A tyrosine on a helix of the target, a helix-turn-helix domain-containing protein, lies at the centre of the site considered here, among nonpolar side chains and a few charged ones. The binder is a nanobody. All structures and effects described are predictions from a model, and none has been checked by experiment.

Target sequence: MDESKNCMPEMAFLTLHKAAVYLGISPNTLYVWRHRRQGPPSFQMGRRVMYRISALDEWVDRQEMADSRSNPALNPLNCKPLRRTS

Starting nanobody: QVQLVESGGGLVQTGDSLRLSCAASGRTGPIKVMGWFRQAPGKERELVAAILVFIDPPYYADFAKGRFTISRDNAKNMLYLRMSSLKPEDTAVYYCAAKEGFLNFKRDGMYDYWGQGTQVTVSS

The predicted pose of the binder on its target:
Amino acid sequence: MDESKNCMPEMAFLTLHKAAVYLGISPNTLYVWRHRRQGPPSFQMGRRVMYRISALDEWVDRQEMADSRSNPALNPLNCKPLRRTS
Amino acid sequence: QVQLVESGGGLVQTGDSLRLSCAASGRTGPIKVMGWFRQAPGKERELVAAILVFIDPPYYADFAKGRFTISRDNAKNMLYLRMSSLKPEDTAVYYCAAKEGFLNFKRDGMYDYWGQGTQVTVSS
Repeated sequence: MDESKNCMPEMAFLTLHKAAVYLGISPNTLYVWRHRRQGPPSFQMGRRVMYRISALDEWVDRQEMADSRSNPALNPLNCKPLRRTS
Repeated sequence: QVQLVESGGGLVQTGDSLRLSCAASGRTGPIKVMGWFRQAPGKERELVAAILVFIDPPYYADFAKGRFTISRDNAKNMLYLRMSSLKPEDTAVYYCAAKEGFLNFKRDGMYDYWGQGTQVTVSS
């Protein structure tokens, strides 16, 4: 048996399209974020853009913490407006 | 609401195989993740395997890779866990669980629906 065909039995990485499904956004949105150097971290594996699942989860956590509606310290009435890319 | 009912647990010997079943009923359309957790006495509950809707392949914890297979029958609303090459350390209560979102699917606290659990005991 070729173990290389099964060396990724756990879902550690998702293609861009699957990462978009995971996040609940369009693939085009994620593609645009990547080109603008925004959104979750990614890397290329050959010609395919890949996302680590843990990085997607962590990125969403950071967006929630940075959102002024979720973090009073970032309230725009007390500081400059936040720039969000989601 | 979603109801989950596990079955198929029991006492088996080291090296045996066992298939757990989970019948899902109710409003299952919003469910994005279905999985199996286990909890041995005195230990934390841990994810065994999960199916993410529209995202292949299924997830498996390291201890499950090569020995366990998770599968789903959408027509019957059934989730299965086939366990082979069972070891005494696989002894635990196994729970079927389901959640409406994908994020943080490895964390048991993020699951919305749980079954009652089914005991699997593997004797040496």

Numbering runs sequentially along each chain, not by an antibody scheme. The tyrosine is target Tyr22, initially surrounded by binder Leu52 and Ile55 from the CDR2 loop and Phe102, Leu103 and Phe105 from CDR3. Mutations are always in the binder, and each mutant is compared with its parent, the best design so far.

## Mutant 1

Problem: In CDR3, Phe102 rests against target Val21 and Tyr22, its backbone hydrogen-bonded to the latter. What does F102Y do?

Solution: Predicted affinity is essentially unchanged, and the parent stays. Tyrosine makes the same contacts, so its hydroxyl appears to add little.

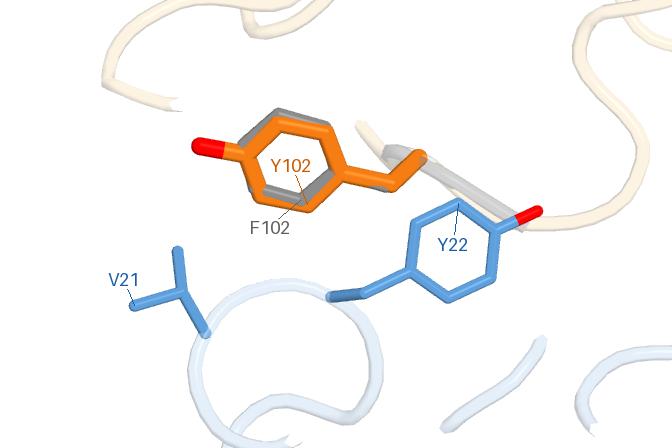
F102Y by target Val21 and Tyr22, with the old binder laid onto the new pose (old side chain gray, new orange, target residues blue). In every panel, a dashed line is a polar contact in that particular model; a bond that most other predictions lack is treated as absent in the text.

## Mutant 2

Problem: Met110 in CDR3 has no steady target contact. What happens when it changes along with the ring at 102, in F102Y + M110R?

Solution: Predicted affinity increases, and both mutations are carried forward. Tyr102 keeps the old contacts, while Arg110 grazes target Asp61. Since F102Y alone is neutral, the arginine probably makes the difference, perhaps through charge attraction.

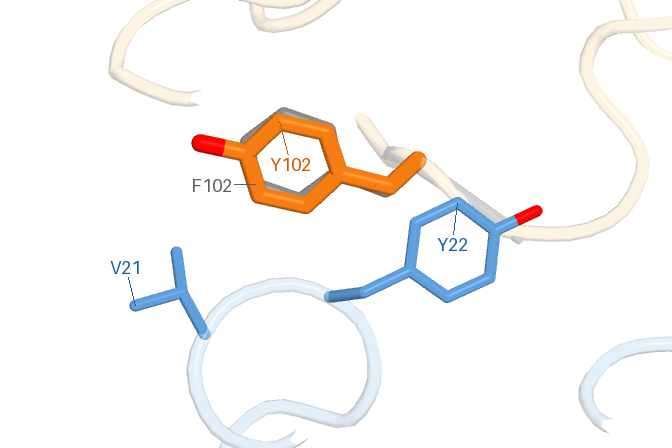
F102Y by target Val21 and Tyr22, the old binder overlaid on the new pose.

## Mutant 3

Problem: Binder Ile55 lies against target Val21 and Tyr22, and Arg107 in CDR3 forms a salt bridge with target Asp61. How does I55D + R107I fare?

Solution: The calculation strongly disfavors it and finds no reliable binding arrangement. A charge on a nonpolar patch or the lost salt bridge could be responsible; this pair cannot distinguish them.

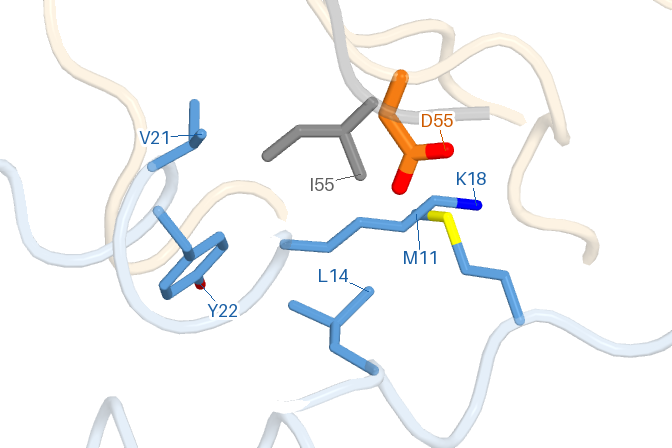
I55D laid onto the parent's pose, near target Lys18, Val21 and Tyr22.

## Mutant 4

Problem: Binder Tyr102 covers target Val21 and Tyr22. What follows from Y102T?

Solution: Predicted affinity decreases. Threonine still touches and hydrogen-bonds to target Tyr22, but seems too short to reach Val21.

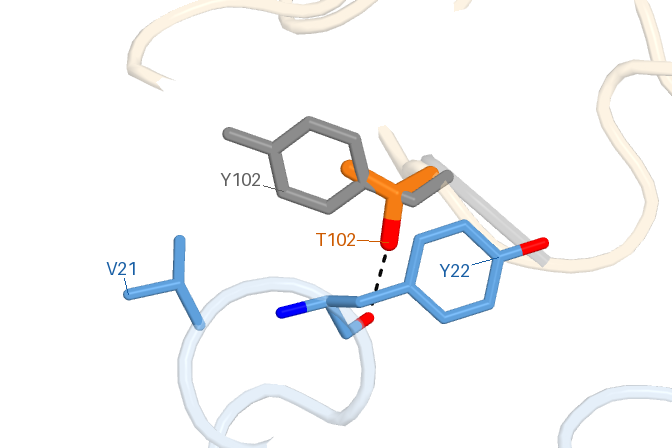
Y102T beside target Val21 and Tyr22.

## Mutant 5

Problem: Pro30 in CDR1 makes no lasting contact, whereas binder Phe105 meets target Tyr22 and Ile53. What is the effect of P30A + F105Y?

Solution: The pair is disfavored by the calculation. Ala30 stays off the target and Tyr105 keeps the same partners, so the contacts do not explain why. A hydroxyl in nonpolar surroundings or a loosened CDR1 might be costly.

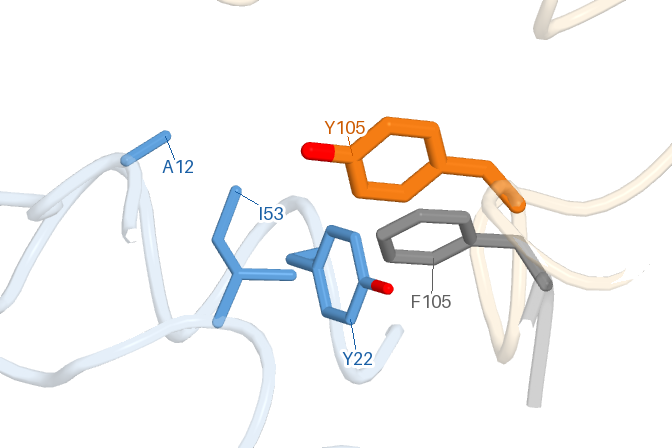
F105Y with target Ala12, Tyr22 and Ile53.

## Mutant 6

Problem: Asn104 in CDR3 leans on target Asp57 and bonds to it through the binder's backbone. What does N104H change?

Solution: Predicted affinity increases, making this the new parent. In a shifted pose, His104 retains those contacts and adds hydrogen bonds from its backbone to target Tyr22 and from its side chain to Asp61. The polar ring may seat the loop better beside the aspartates.

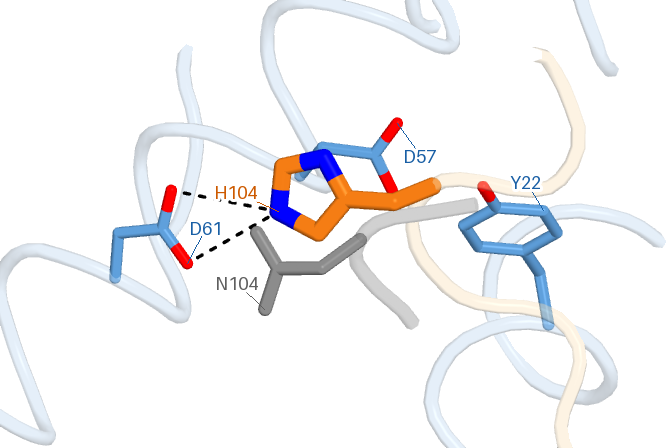
N104H among target Tyr22, Asp57 and Asp61.

## Mutant 7

Problem: Binder Phe105 sits against target Tyr22 and Ile53. How does the larger ring of F105W fare?

Solution: The calculation disfavors it. Tryptophan keeps both partners, reaches target Met11 and hydrogen-bonds to Tyr22, but the pose moves and binder Asp56 loses its backbone bond to target Lys18. Accommodating the bulk may cost more than the new contacts return.

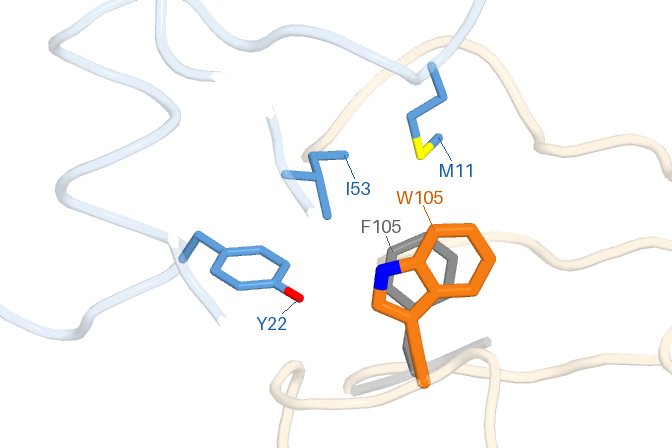
F105W with target Met11, Tyr22 and Ile53.

## Mutant 8

Problem: Leu52 in CDR2 touches target Tyr22. What does L52Q do?

Solution: Predicted affinity decreases sharply, and the binder can no longer be placed with confidence. Glutamine is similar in size but polar, which suggests that the target ring needs a nonpolar neighbour here.

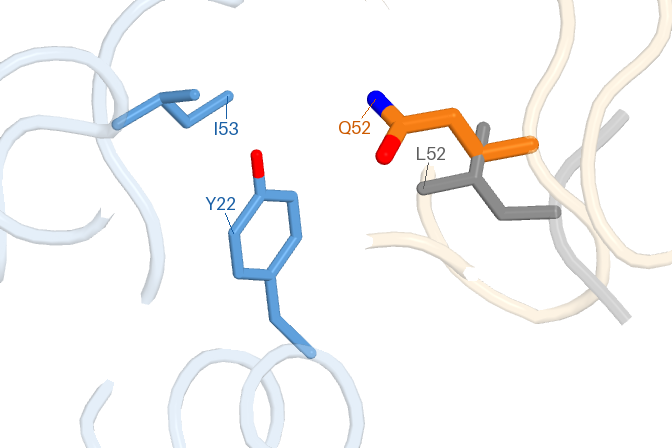
L52Q near target Tyr22 and Ile53.

## Mutant 9

Problem: Binder His104 bonds to target Tyr22, Asp57 and Asp61, while Lys106 in CDR3 only brushes target Ala12. What comes of H104G + K106R?

Solution: Predicted affinity decreases. The pose shifts and Arg106 meets target Met11 and Ser54, but Gly104 retains only its backbone bond to target Asp57. Losing the ring and loosening the loop plausibly outweigh the gains, though neither mutation is isolated.

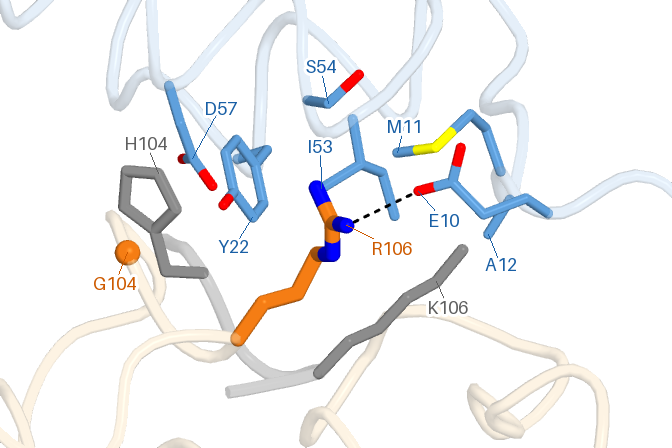
H104G + K106R with target residues including Met11, Tyr22, Ser54 and Asp57.

## Mutant 10

Problem: F105R replaces the ring that contacts target Tyr22 and Ile53. What is the result?

Solution: This mutant is heavily disfavored by the calculation, with no dependable pose. A flexible, charged side chain is probably a poor match for that nonpolar surface.

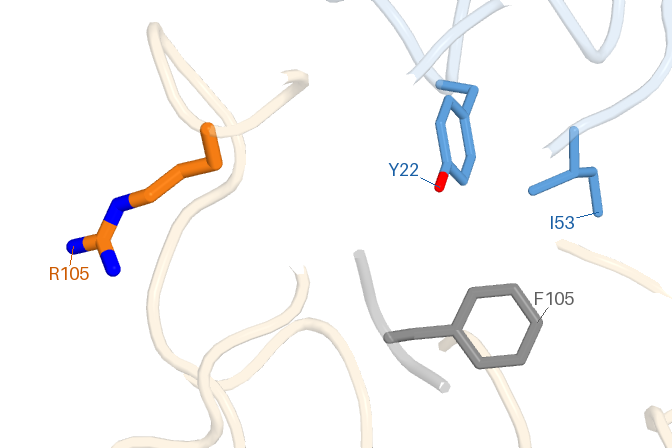
F105R placed on the parent's pose, by target Tyr22 and Ile53.

## Mutant 11

Problem: Asp56 in CDR2 holds target Lys18 through a salt bridge and a backbone hydrogen bond. What does D56Y do?

Solution: Predicted affinity holds level, so the parent is retained. The backbone bond survives, and the lost salt bridge appears dispensable, as charge pairs exposed to water often are.

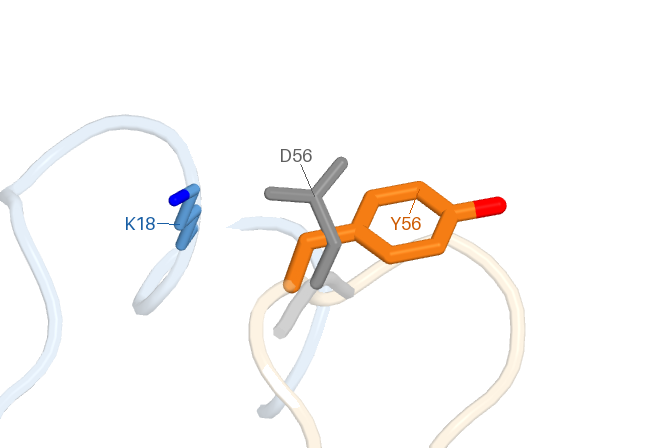
D56Y next to target Lys18.

## Mutant 12

Problem: Lys99 in CDR3 has no stable target partner, and binder His104 engages target Tyr22, Asp57 and Asp61. How does K99M + H104N compare?

Solution: It is disfavored by the calculation. Met99 gains no partner, and in a shifted pose Asn104 bonds to both target aspartates but not Tyr22. The Asp61 bond alone may therefore not explain histidine's advantage, although K99M could also contribute to the decline.

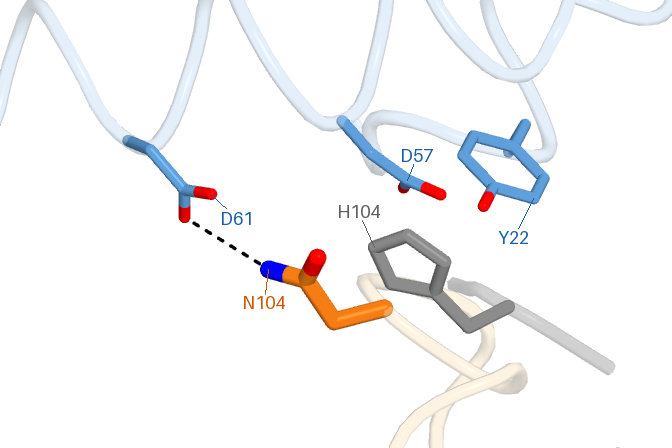
H104N among target Tyr22, Asp57 and Asp61.

## Mutant 13

Problem: Binder Tyr102 spans target Val21 and Tyr22, and binder Lys106 just reaches target Ala12. What follows from Y102M + K106M?

Solution: Predicted affinity decreases. As the pose moves, Met106 finds target Ile53 and binder Leu103 finds target Leu23. Met102 still touches target Tyr22 but loses the backbone bond to it and the contact with Val21. Together with Y102T, this suggests a preference for an aromatic ring, although K106M clouds the comparison.

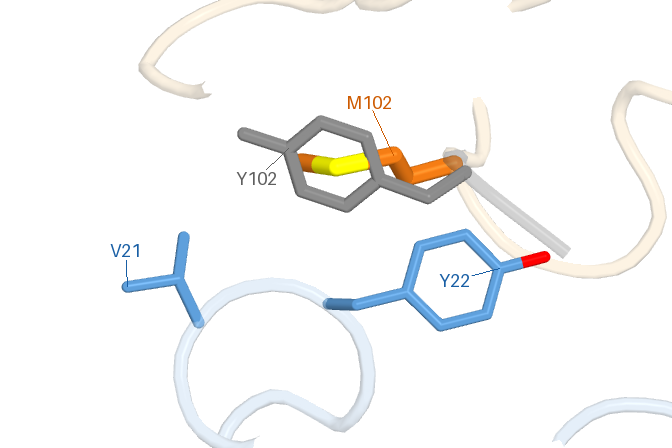
Y102M beside target Val21 and Tyr22.

## Mutant 14

Problem: Tyr59 in CDR2 skims target Ala12, while binder Leu103 rests on target Tyr22 and Val60. What does Y59M + L103V do?

Solution: The calculation favors the pair, which joins the parent. In an adjusted pose, Met59 settles against target Met11 and Ile53, Val103 adds target Asp57 to its partners, and binder His104 presses on target Asp61. Flexible methionine and compact valine may allow a closer fit, but their shares cannot be separated.

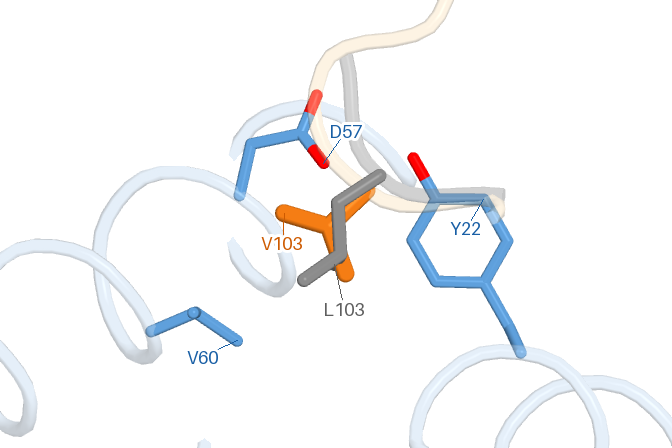
L103V with target Tyr22, Asp57 and Val60.

## Mutant 15

Problem: Val33 in CDR1 has no persistent target contact, and binder Ile55 lies on target Val21 and Tyr22. How does V33T + I55L fare?

Solution: Predicted affinity decreases greatly, leaving no trustworthy pose whose contacts could explain it. Threonine might disturb the support beneath the loops, or leucine's different branching might fit poorly.

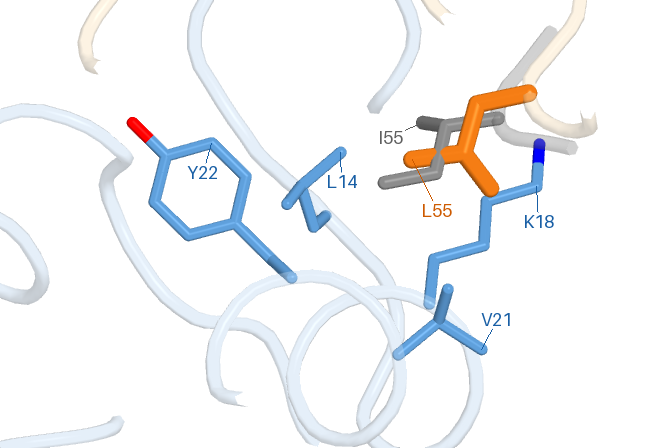
I55L overlaid on the parent's pose, near target Leu14, Lys18, Val21 and Tyr22.

## Mutant 16

Problem: Binder Lys106 now lacks a steady contact, while binder Ile55 still meets target Val21 and Tyr22. What about I55L + K106L?

Solution: The calculation shows no clear preference, and the parent stays. Leu55 keeps its partners and adds target Lys18, and Leu106 reaches target Met8. With the pose shifted, binder Met59 gains target Ala12, while binder His104 stops pressing on target Asp61. Leucine seems tolerable at 55, implicating V33T in the previous mutant, unless K106L compensates here.

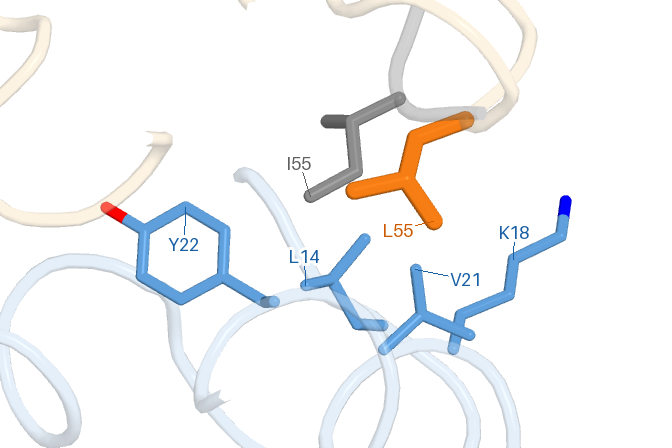
I55L with target Leu14, Lys18, Val21 and Tyr22.

## Mutant 17

Problem: Binder Arg107 forms a salt bridge with target Asp61. What does R107I do alone?

Solution: Predicted affinity hardly moves, and arginine is kept. Isoleucine makes no steady contact, so the bridge seems to contribute little. This points to I55D as the likelier trouble in mutant 3, although the parent has since changed.

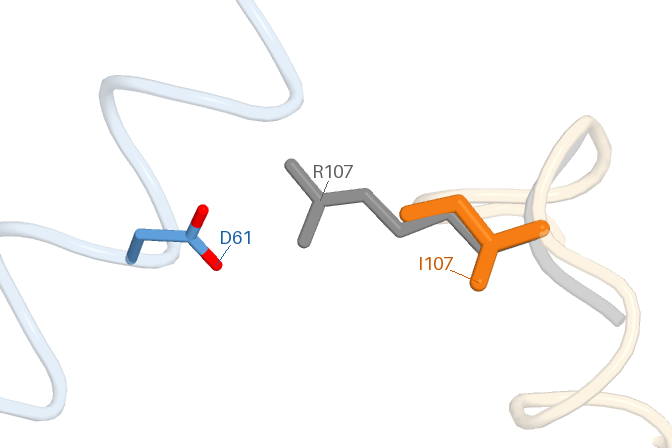
R107I near target Asp61.

## What the target wants

The best design is mutant 14, carrying Y59M + F102Y + L103V + N104H + M110R. The calculation strongly favors it over the start, with moderate confidence in the modelled interface.

Final nanobody: QVQLVESGGGLVQTGDSLRLSCAASGRTGPIKVMGWFRQAPGKERELVAAILVFIDPPMYADFAKGRFTISRDNAKNMLYLRMSSLKPEDTAVYYCAAKEGYVHFKRDGRYDYWGQGTQVTVSS

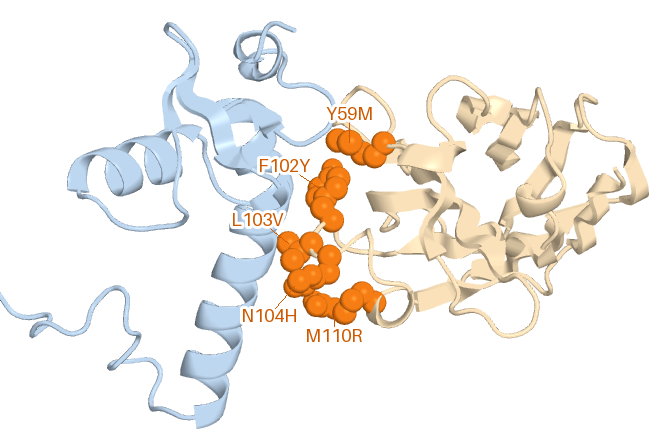
The final complex, with the target pale blue, the binder pale orange and side chains that differ from the start as orange spheres.

The predictions favor enclosing target Tyr22 and its nonpolar neighbours with aliphatic side chains at binder positions 52 and 55, an aromatic ring at 102 and phenylalanine at 105. Binder Met59 and Val103 are favored as a pair, contacting target Met11, Ile53 and Val60 between them. Beside target Asp57 and Asp61, the preference is for histidine at 104 and probably arginine at 110, while salt bridges from positions 56 and 107 appear optional.

The predictions disfavor glutamine at 52, threonine at 102, extra bulk or charge at 105 and, less certainly, aspartate at 55 and threonine at 33. Added contacts at the rim are not expected to repay a poorer fit around the target's central tyrosine.